Side-chain replacements in an antibody against a Bacteroidota glyoxalase-domain protein

A tryptophan, its broad indole ring projecting from a β-strand, marked the site on the target, a glyoxalase/fosfomycin resistance/dioxygenase domain-containing protein from Bacteroidota. The binder was an antibody Fv. All structures and effects on binding described here were computed, and none was measured.

Target sequence: MTNDKLNIGPVSLKPFVPALDFELSKKFYQDIGFQLEWSDGNLAHLQTGTCGFLLQNYFVEDFANNMVLHLTVNRCEDLYKILKATISKYSFPVYLEEITMKEWGVRDFVFKDPSGVMWRVAEIKKENTI

Starting antibody: VH: QVQLVQSGAEVKKPGSSVKVSCKASGDSISKLTISWVRQAPGQGLEWMGGIVERLDMINYAPKFQDTVTITADKSTNTVYMEMRSLRSEDTAVYYCASLSSQSSSGNGLDPWGQGTLVTVSS VL: QSALTQPASVSGSPGQSITISCTGTSSDVGGLRHVSWYQQHPGKAPKLMIFDVSKRPSGVSNRFSGSKSGNTASLTISGLQVEDEADYYCSSQSPNPLGYVFGGGTKLTVL

In silico complex, binder last:
Amino acid sequence: MTNDKLNIGPVSLKPFVPALDFELSKKFYQDIGFQLEWSDGNLAHLQTGTCGFLLQNYFVEDFANNMVLHLTVNRCEDLYKILKATISKYSFPVYLEEITMKEWGVRDFVFKDPSGVMWRVAEIKKENTI
Amino acid sequence: QVQLVQSGAEVKKPGSSVKVSCKASGDSISKLTISWVRQAPGQGLEWMGGIVERLDMINYAPKFQDTVTITADKSTNTVYMEMRSLRSEDTAVYYCASLSSQSSSGNGLDPWGQGTLVTVSS
Amino acid sequence: QSALTQPASVSGSPGQSITISCTGTSSDVGGLRHVSWYQQHPGKAPKLMIFDVSKRPSGVSNRFSGSKSGNTASLTISGLQVEDEADYYCSSQSPNPLGYVFGGGTKLTVL
Repeated sequence: MTNDKLNIGPVSLKPFVPALDFELSKKFYQDIGFQLEWSDGNLAHLQTGTCGFLLQNYFVEDFANNMVLHLTVNRCEDLYKILKATISKYSFPVYLEEITMKEWGVRDFVFKDPSGVMWRVAEIKKENTI
Repeated sequence: QVQLVQSGAEVKKPGSSVKVSCKASGDSISKLTISWVRQAPGQGLEWMGGIVERLDMINYAPKFQDTVTITADKSTNTVYMEMRSLRSEDTAVYYCASLSSQSSSGNGLDPWGQGTLVTVSS
Repeated sequence: QSALTQPASVSGSPGQSITISCTGTSSDVGGLRHVSWYQQHPGKAPKLMIFDVSKRPSGVSNRFSGSKSGNTASLTISGLQVEDEADYYCSSQSPNPLGYVFGGGTKLTVL
């Protein structure tokens, strides 16, 4: 069975993320700490560390409302504080849940971007050493 | 300002191939999205395919997927469209058109190349 | 899948306003959120006149305006001039990130 495990040699994986208001979404992601690597009028490459996605200037409500991205972070508070501070800068309601311990043993919270795309932000599991 | 200059008109026989060039100036093709659009005589515009060179992303309209190859050469800042197995109904003007990283035109194609007439006849 | 339907021709006299319609045959073309309009004179490349439904590129006369209602986008040309005689195409994006769908084109004749 040793040769049954394929190695496809992945380098990166970037989902296409819809935007109702493309310029607003680009600004939002930059305000919360993503770097805009490249953009034209149709696509924007947004990156934080090794994680990235392609923001698409295309929107279908059902697609956006059913899309969920899962982001694992070192500390939930770091992004959470940025989001709390960012909410007041925008005229649309930013959906942001409080950080809580979930029944599957991690701390996480949820936010939605300006287009309704859901992000679940989870803290990396720590070993039971304390 | 980005400009697109295409190769000259070509006359081809059925069954042969053609390779049309689209040379960009004013910006690197690594910052552009290039589309190919054709127009048969007296007909409308038809999207054939496009390339985002920075992402190595190339997509074709299904009609052209088996006969068209789009490539890029960063060293000459040029995008190519090659069409194989030409038929008389492939007689058309072939345009390249772009989006740029600095474009204020949304996803509207601007600028366009001048067009390349490809005539397929025996 | 989706196609954009335009009238084959429209006509008007100098000084009039005319409207060219562009109707989607399905909702999948992004609900016409990013409709563009192109003007094409004989022997010339298309020229972008309207993008994002209603925005004009720099250098395009404000006689050209765009709008949409439901699944129909419209290009309106006010104060019609002889040089406006051309073919006009609408376009929209497909779900494919690079894909475009063009309408069949409308020949505008200025009498």

Numbering runs sequentially along each chain. Antibody residues are labelled heavy or light, and all others belong to the target. Each candidate was made from, and compared with, the incumbent, the best design up to that point.

1. Heavy Ser100→Leu with heavy Gly106→Ala decreased predicted affinity sharply. The original CDR-H3 residues had only grazed target Asp40 and Gly41, respectively, and the candidate could not be placed reliably on the target. A hydrophobic leucine may have been ill suited to the neighbourhood of an aspartate, but the two replacements could not be judged separately.

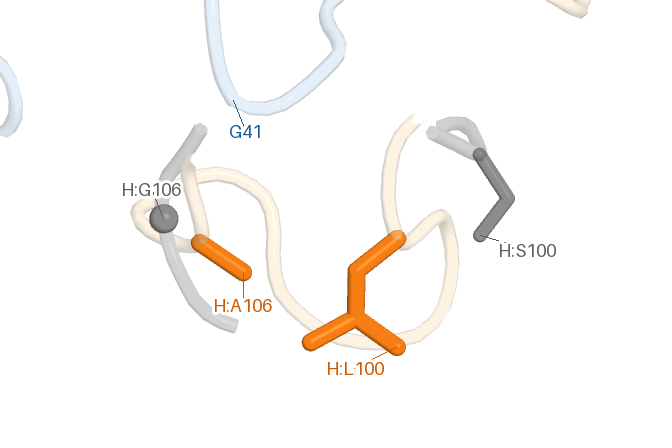
Heavy Ser100→Leu and Gly106→Ala near target Gly41, with old side chains in gray, new ones in orange and the target in blue. Dashes in these pictures mark polar contacts in a single prediction; the description keeps to bonds found in a majority of the models.

2. Heavy Asn107→Thr and light Asp28→Glu left predicted affinity about the same, and neither was kept. In CDR-H3, threonine settled against Asn42 and Asn57, which asparagine had merely brushed, and light Gln93 gained a hydrogen bond to the Asn57 backbone. In CDR-L1, the backbone hydrogen bond from light position 28 to Tyr58 disappeared. Gains and loss may have cancelled.

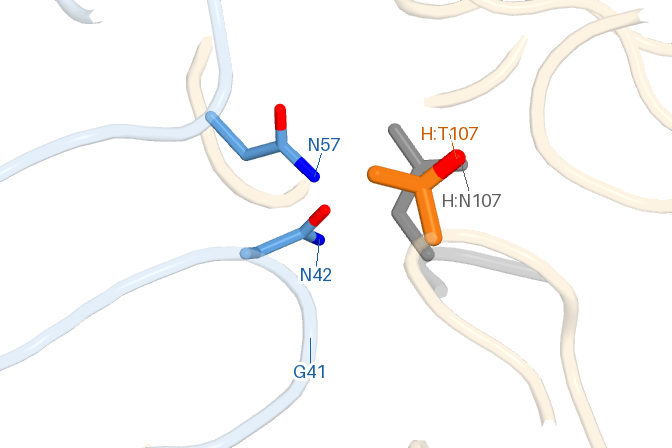
Heavy Asn107→Thr with target Gly41, Asn42 and Asn57.

3. Light Asp28→Ile and light Arg33→Trp, both in CDR-L1, made a poorer predicted binder. Isoleucine gave up the bond to Tyr58, while tryptophan rested on Leu20 instead of Phe59, the arginine's partner. Exchanging two charged residues for hydrophobic ones apparently bought too little new packing.

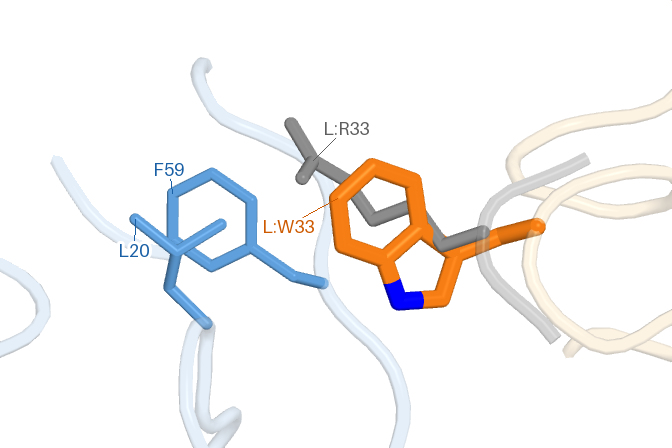
Light Arg33→Trp with target Leu20 and Phe59.

4. With heavy Gly106→Ser and light Pro95→Trp, the antibody was about as likely to bind, by the model. The serine formed a main-chain hydrogen bond with the Gly41 backbone. In CDR-L3, tryptophan preserved proline's packing against Tyr58 and bonded to Gln56 through its own backbone. The contacts did not explain why these additions brought no benefit, and the incumbent stayed.

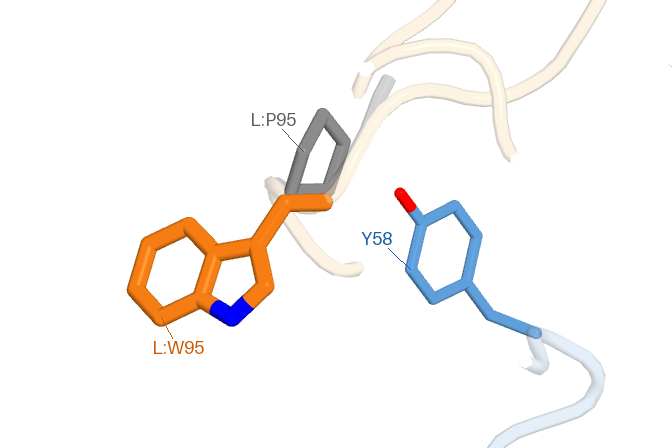
Light Pro95→Trp with target Tyr58.

5. Pairing heavy Ser100→Glu with heavy Gly106→Ala produced no appreciable change in predicted affinity, so the pair was dropped. Glutamate skimmed Ser39 and Asp40, and alanine, like glycine, hardly met Gly41. Nearby, heavy Ser101, Gln102 and Asn107 gained contacts with Trp38, Ser39 and Gly41, respectively. This candidate differed from the first only at heavy position 100, implicating leucine in that earlier loss.

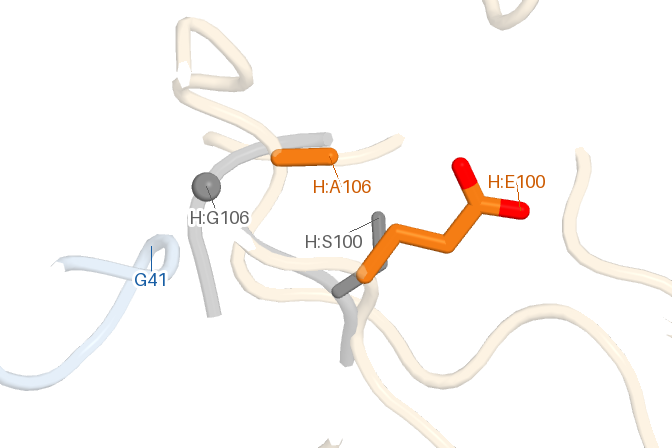
Heavy Ser100→Glu and Gly106→Ala with target Gly41.

6. Heavy Met57→Lys and light Pro97→Ala gave a far poorer predicted binder. The methionine in CDR-H2 and the proline in CDR-L3 had both lain against Phe16, and no dependable arrangement emerged without them. Adding a charge beside that ring while trimming its nonpolar cover was a plausible cause, although either replacement could have dominated.

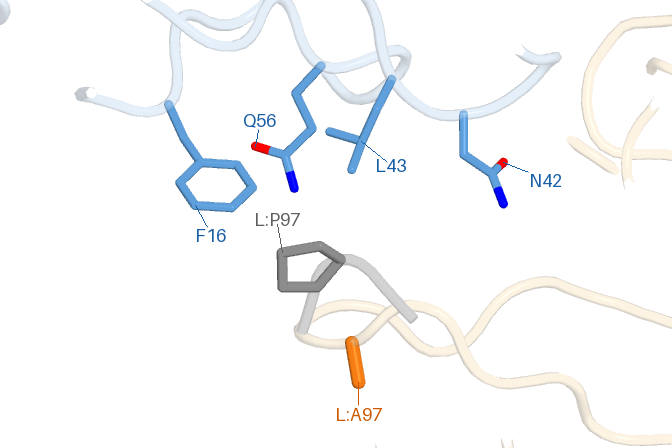
Light Pro97→Ala with target Phe16, Asn42, Leu43 and Gln56.

7. After heavy Arg54→Lys and light Asp28→Ser, predicted affinity was essentially unchanged, and the incumbent remained. In CDR-H2, lysine lay against Trp38 as arginine had, and heavy Ser30 and Leu55 gained contacts with the same tryptophan. The light-chain serine lost the bond to Tyr58, which was presumably either minor or compensated.

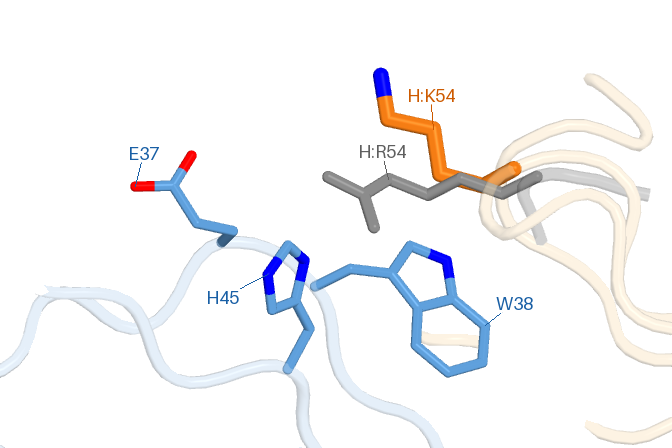
Heavy Arg54→Lys with target Glu37, Trp38 and His45.

8. Light Gln93→Gly with light Leu98→Tyr, both in CDR-L3, made binding less likely, by the model. Glycine removed the glutamine's hydrogen bond to Asn42, and tyrosine engaged that residue no more than leucine had. Light His34 also lost its bond to Asn57. New contacts elsewhere with Trp38 and Tyr58 seemingly could not repay the losses at the two asparagines.

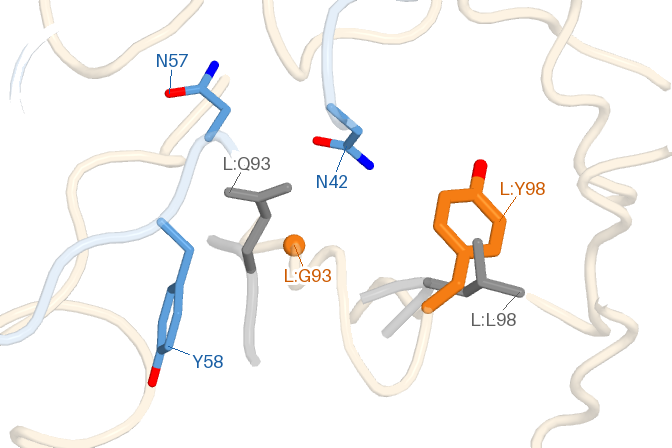
Light Gln93→Gly and Leu98→Tyr with target Asn42, Asn57 and Tyr58.

9. When heavy Leu55→Thr accompanied light Leu98→Tyr, predicted affinity decreased. Heavy Leu55, in CDR-H2, had packed against target Leu54, whereas light Leu98 had scarcely reached Asn42. The shorter, more polar threonine may have weakened a hydrophobic contact, but the new complex was too uncertain to interpret, and the tyrosine could also have been responsible.

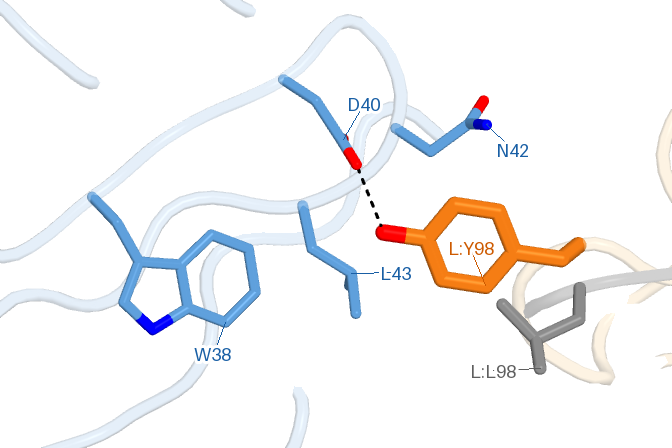
Light Leu98→Tyr with target Trp38, Asp40, Asn42 and Leu43.

10. Heavy Arg54→Val and light Arg33→Lys yielded a comparable predicted binder, which was not adopted. Valine still met Trp38, now joined by heavy Leu55. Lysine exchanged the arginine's Phe59 contact for packing against Leu20 and a hydrogen bond to its backbone. Since arginine, lysine and valine all rested on Trp38, heavy position 54 probably supplied hydrocarbon surface rather than an essential charge.

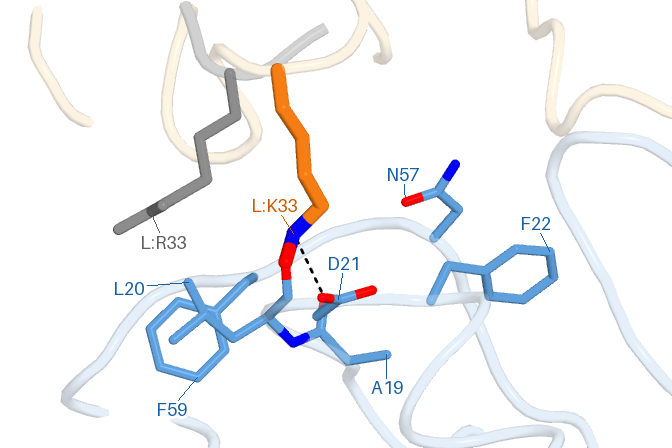
Light Arg33→Lys with target residues including Leu20, Asn57 and Phe59.

11. Heavy Ser100→Leu combined with light Arg33→Ser lowered predicted affinity. Leucine lost the faint contact with Asp40 and found no lasting partner, again suggesting a poor fit. The short serine retained only a trace of arginine's packing against Phe59, so both replacements may have contributed.

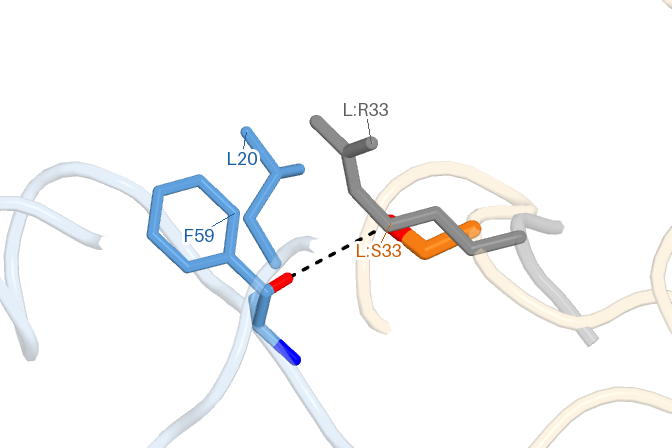
Light Arg33→Ser with target Leu20 and Phe59.

12. The candidate bearing heavy Asn107→Asp and light Asp28→Asn was less likely to bind, by the model. The old residues had brushed Gly41, Asn42 and Asn57 and bonded to Tyr58, respectively, but neither new one held a contact. Light Arg33 also left Phe59, and light His34 left Asn57. This loosening of CDR-L1 probably outweighed heavy-chain gains at Trp38, Gly41 and Leu43.

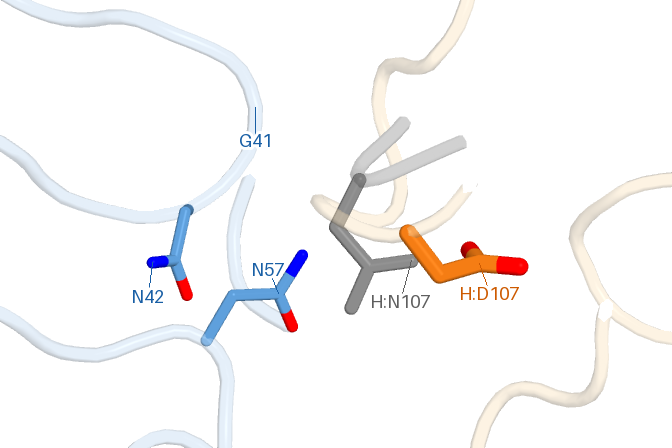
Heavy Asn107→Asp with target Gly41, Asn42 and Asn57.

13. Light His34→Asn and light Gln93→Trp increased predicted affinity, and this candidate replaced the starting antibody as the incumbent. Where glutamine had hydrogen-bonded to Asn42, tryptophan spread across Asn42, Leu43, Gln56 and Tyr58. Histidine had both bonded to and packed against Asn57, whereas the smaller asparagine bonded to its backbone. Light Asp52 gained a bond to Asn57, light Ser94 met Tyr58, and heavy Leu55 met Trp38. The indole plausibly filled underused space, although neither replacement was tested alone.

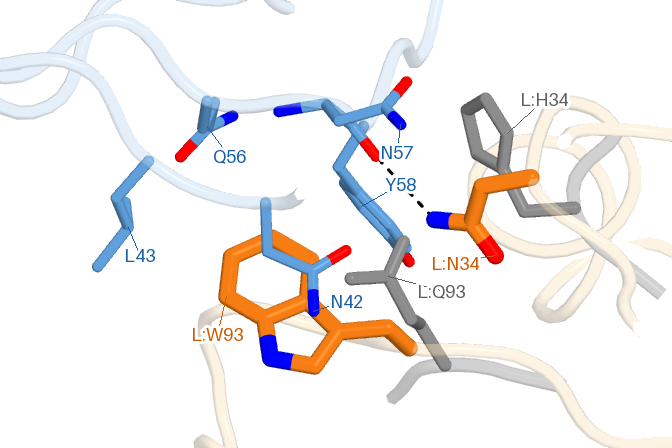
Light Gln93→Trp and His34→Asn with target Asn42, Leu43, Gln56, Asn57 and Tyr58.

14. Adding light Lys55→Arg and light Ser94→Val produced a poorer predicted binder, and both were discarded. In CDR-L2, arginine lost the lysine's glancing contact with Glu23. Valine only grazed Tyr58, against which serine had packed, and neighbouring light Pro95 came away from Phe16 and Gln56. The branched side chain may have disturbed the seating of CDR-L3.

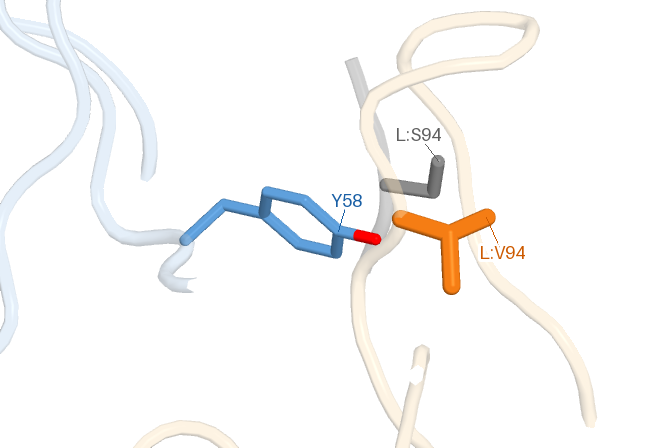
Light Ser94→Val with target Tyr58.

15. Heavy Ser100→Gly with heavy Asn107→Ser made the antibody more likely to bind, by the model, and both were retained. Glycine lightly touched Asp40, where the incumbent's serine had no lasting contact. At heavy position 107, packing against Gly41 gave way to hydrogen bonds with Asn42 and Asn57. A compact hydroxyl may have suited these two amides, and glycine may have let the loop adjust, but their shares were unresolved.

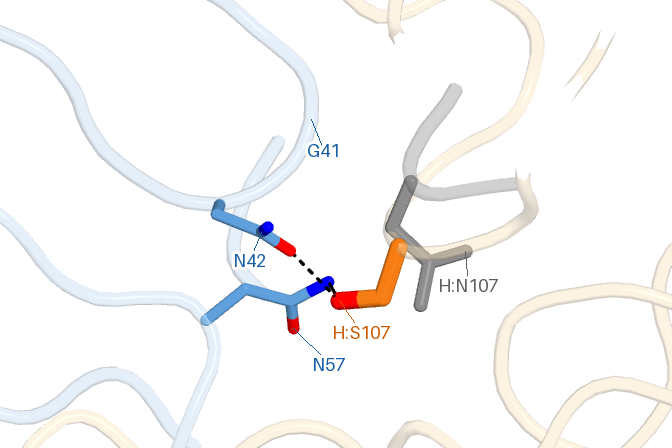
Heavy Asn107→Ser with target Gly41, Asn42 and Asn57.

The best design was candidate 15, carrying heavy Ser100→Gly and Asn107→Ser with light His34→Asn and Gln93→Trp. It was a far better predicted binder than the starting antibody, although its interface was modelled with only moderate confidence.

Final antibody: VH: QVQLVQSGAEVKKPGSSVKVSCKASGDSISKLTISWVRQAPGQGLEWMGGIVERLDMINYAPKFQDTVTITADKSTNTVYMEMRSLRSEDTAVYYCASLGSQSSSGSGLDPWGQGTLVTVSS VL: QSALTQPASVSGSPGQSITISCTGTSSDVGGLRNVSWYQQHPGKAPKLMIFDVSKRPSGVSNRFSGSKSGNTASLTISGLQVEDEADYYCSSWSPNPLGYVFGGGTKLTVL

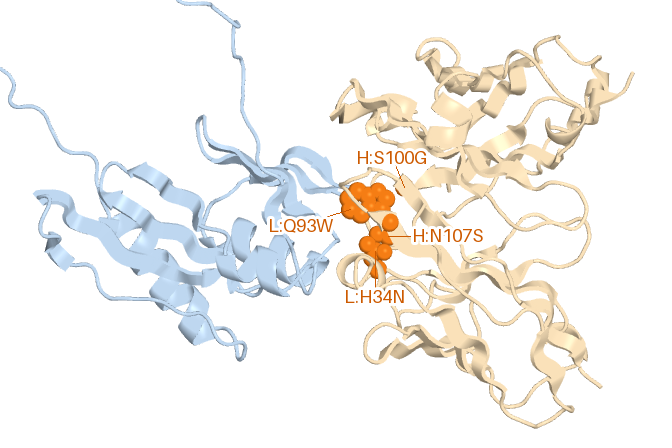
The final complex, with the target in pale blue, the antibody in pale orange and the replaced side chains as orange spheres.

The predictions favored a large aromatic residue at light position 93, covering Asn42, Leu43 and Gln56 through Tyr58, together with polar partners for the target's asparagines. Heavy Ser107 bonded to both Asn42 and Asn57, light Tyr100 to Asn42, and light Asn34 and Asp52 to Asn57. Heavy Thr33 added a hydrogen bond to Asp40, and heavy Ser103 bonded to Glu23 and Lys26.

Around these, the favored design offered hydrocarbon surface: heavy positions 54 and 55 against Trp38, heavy Leu99 against Asp40 and Asn42, light Pro95 against Phe16 and Tyr58, and a long, flexible side chain at light position 33 beside Leu20 and Phe59. The predictions argued most clearly against leucine at heavy position 100. Less certainly, because replacements came in pairs, they disfavored charge or reduced packing near Phe16, threonine at heavy 55, aspartate at heavy 107, tryptophan or serine at light 33, glycine at light 93, valine at light 94 and tyrosine at light 98.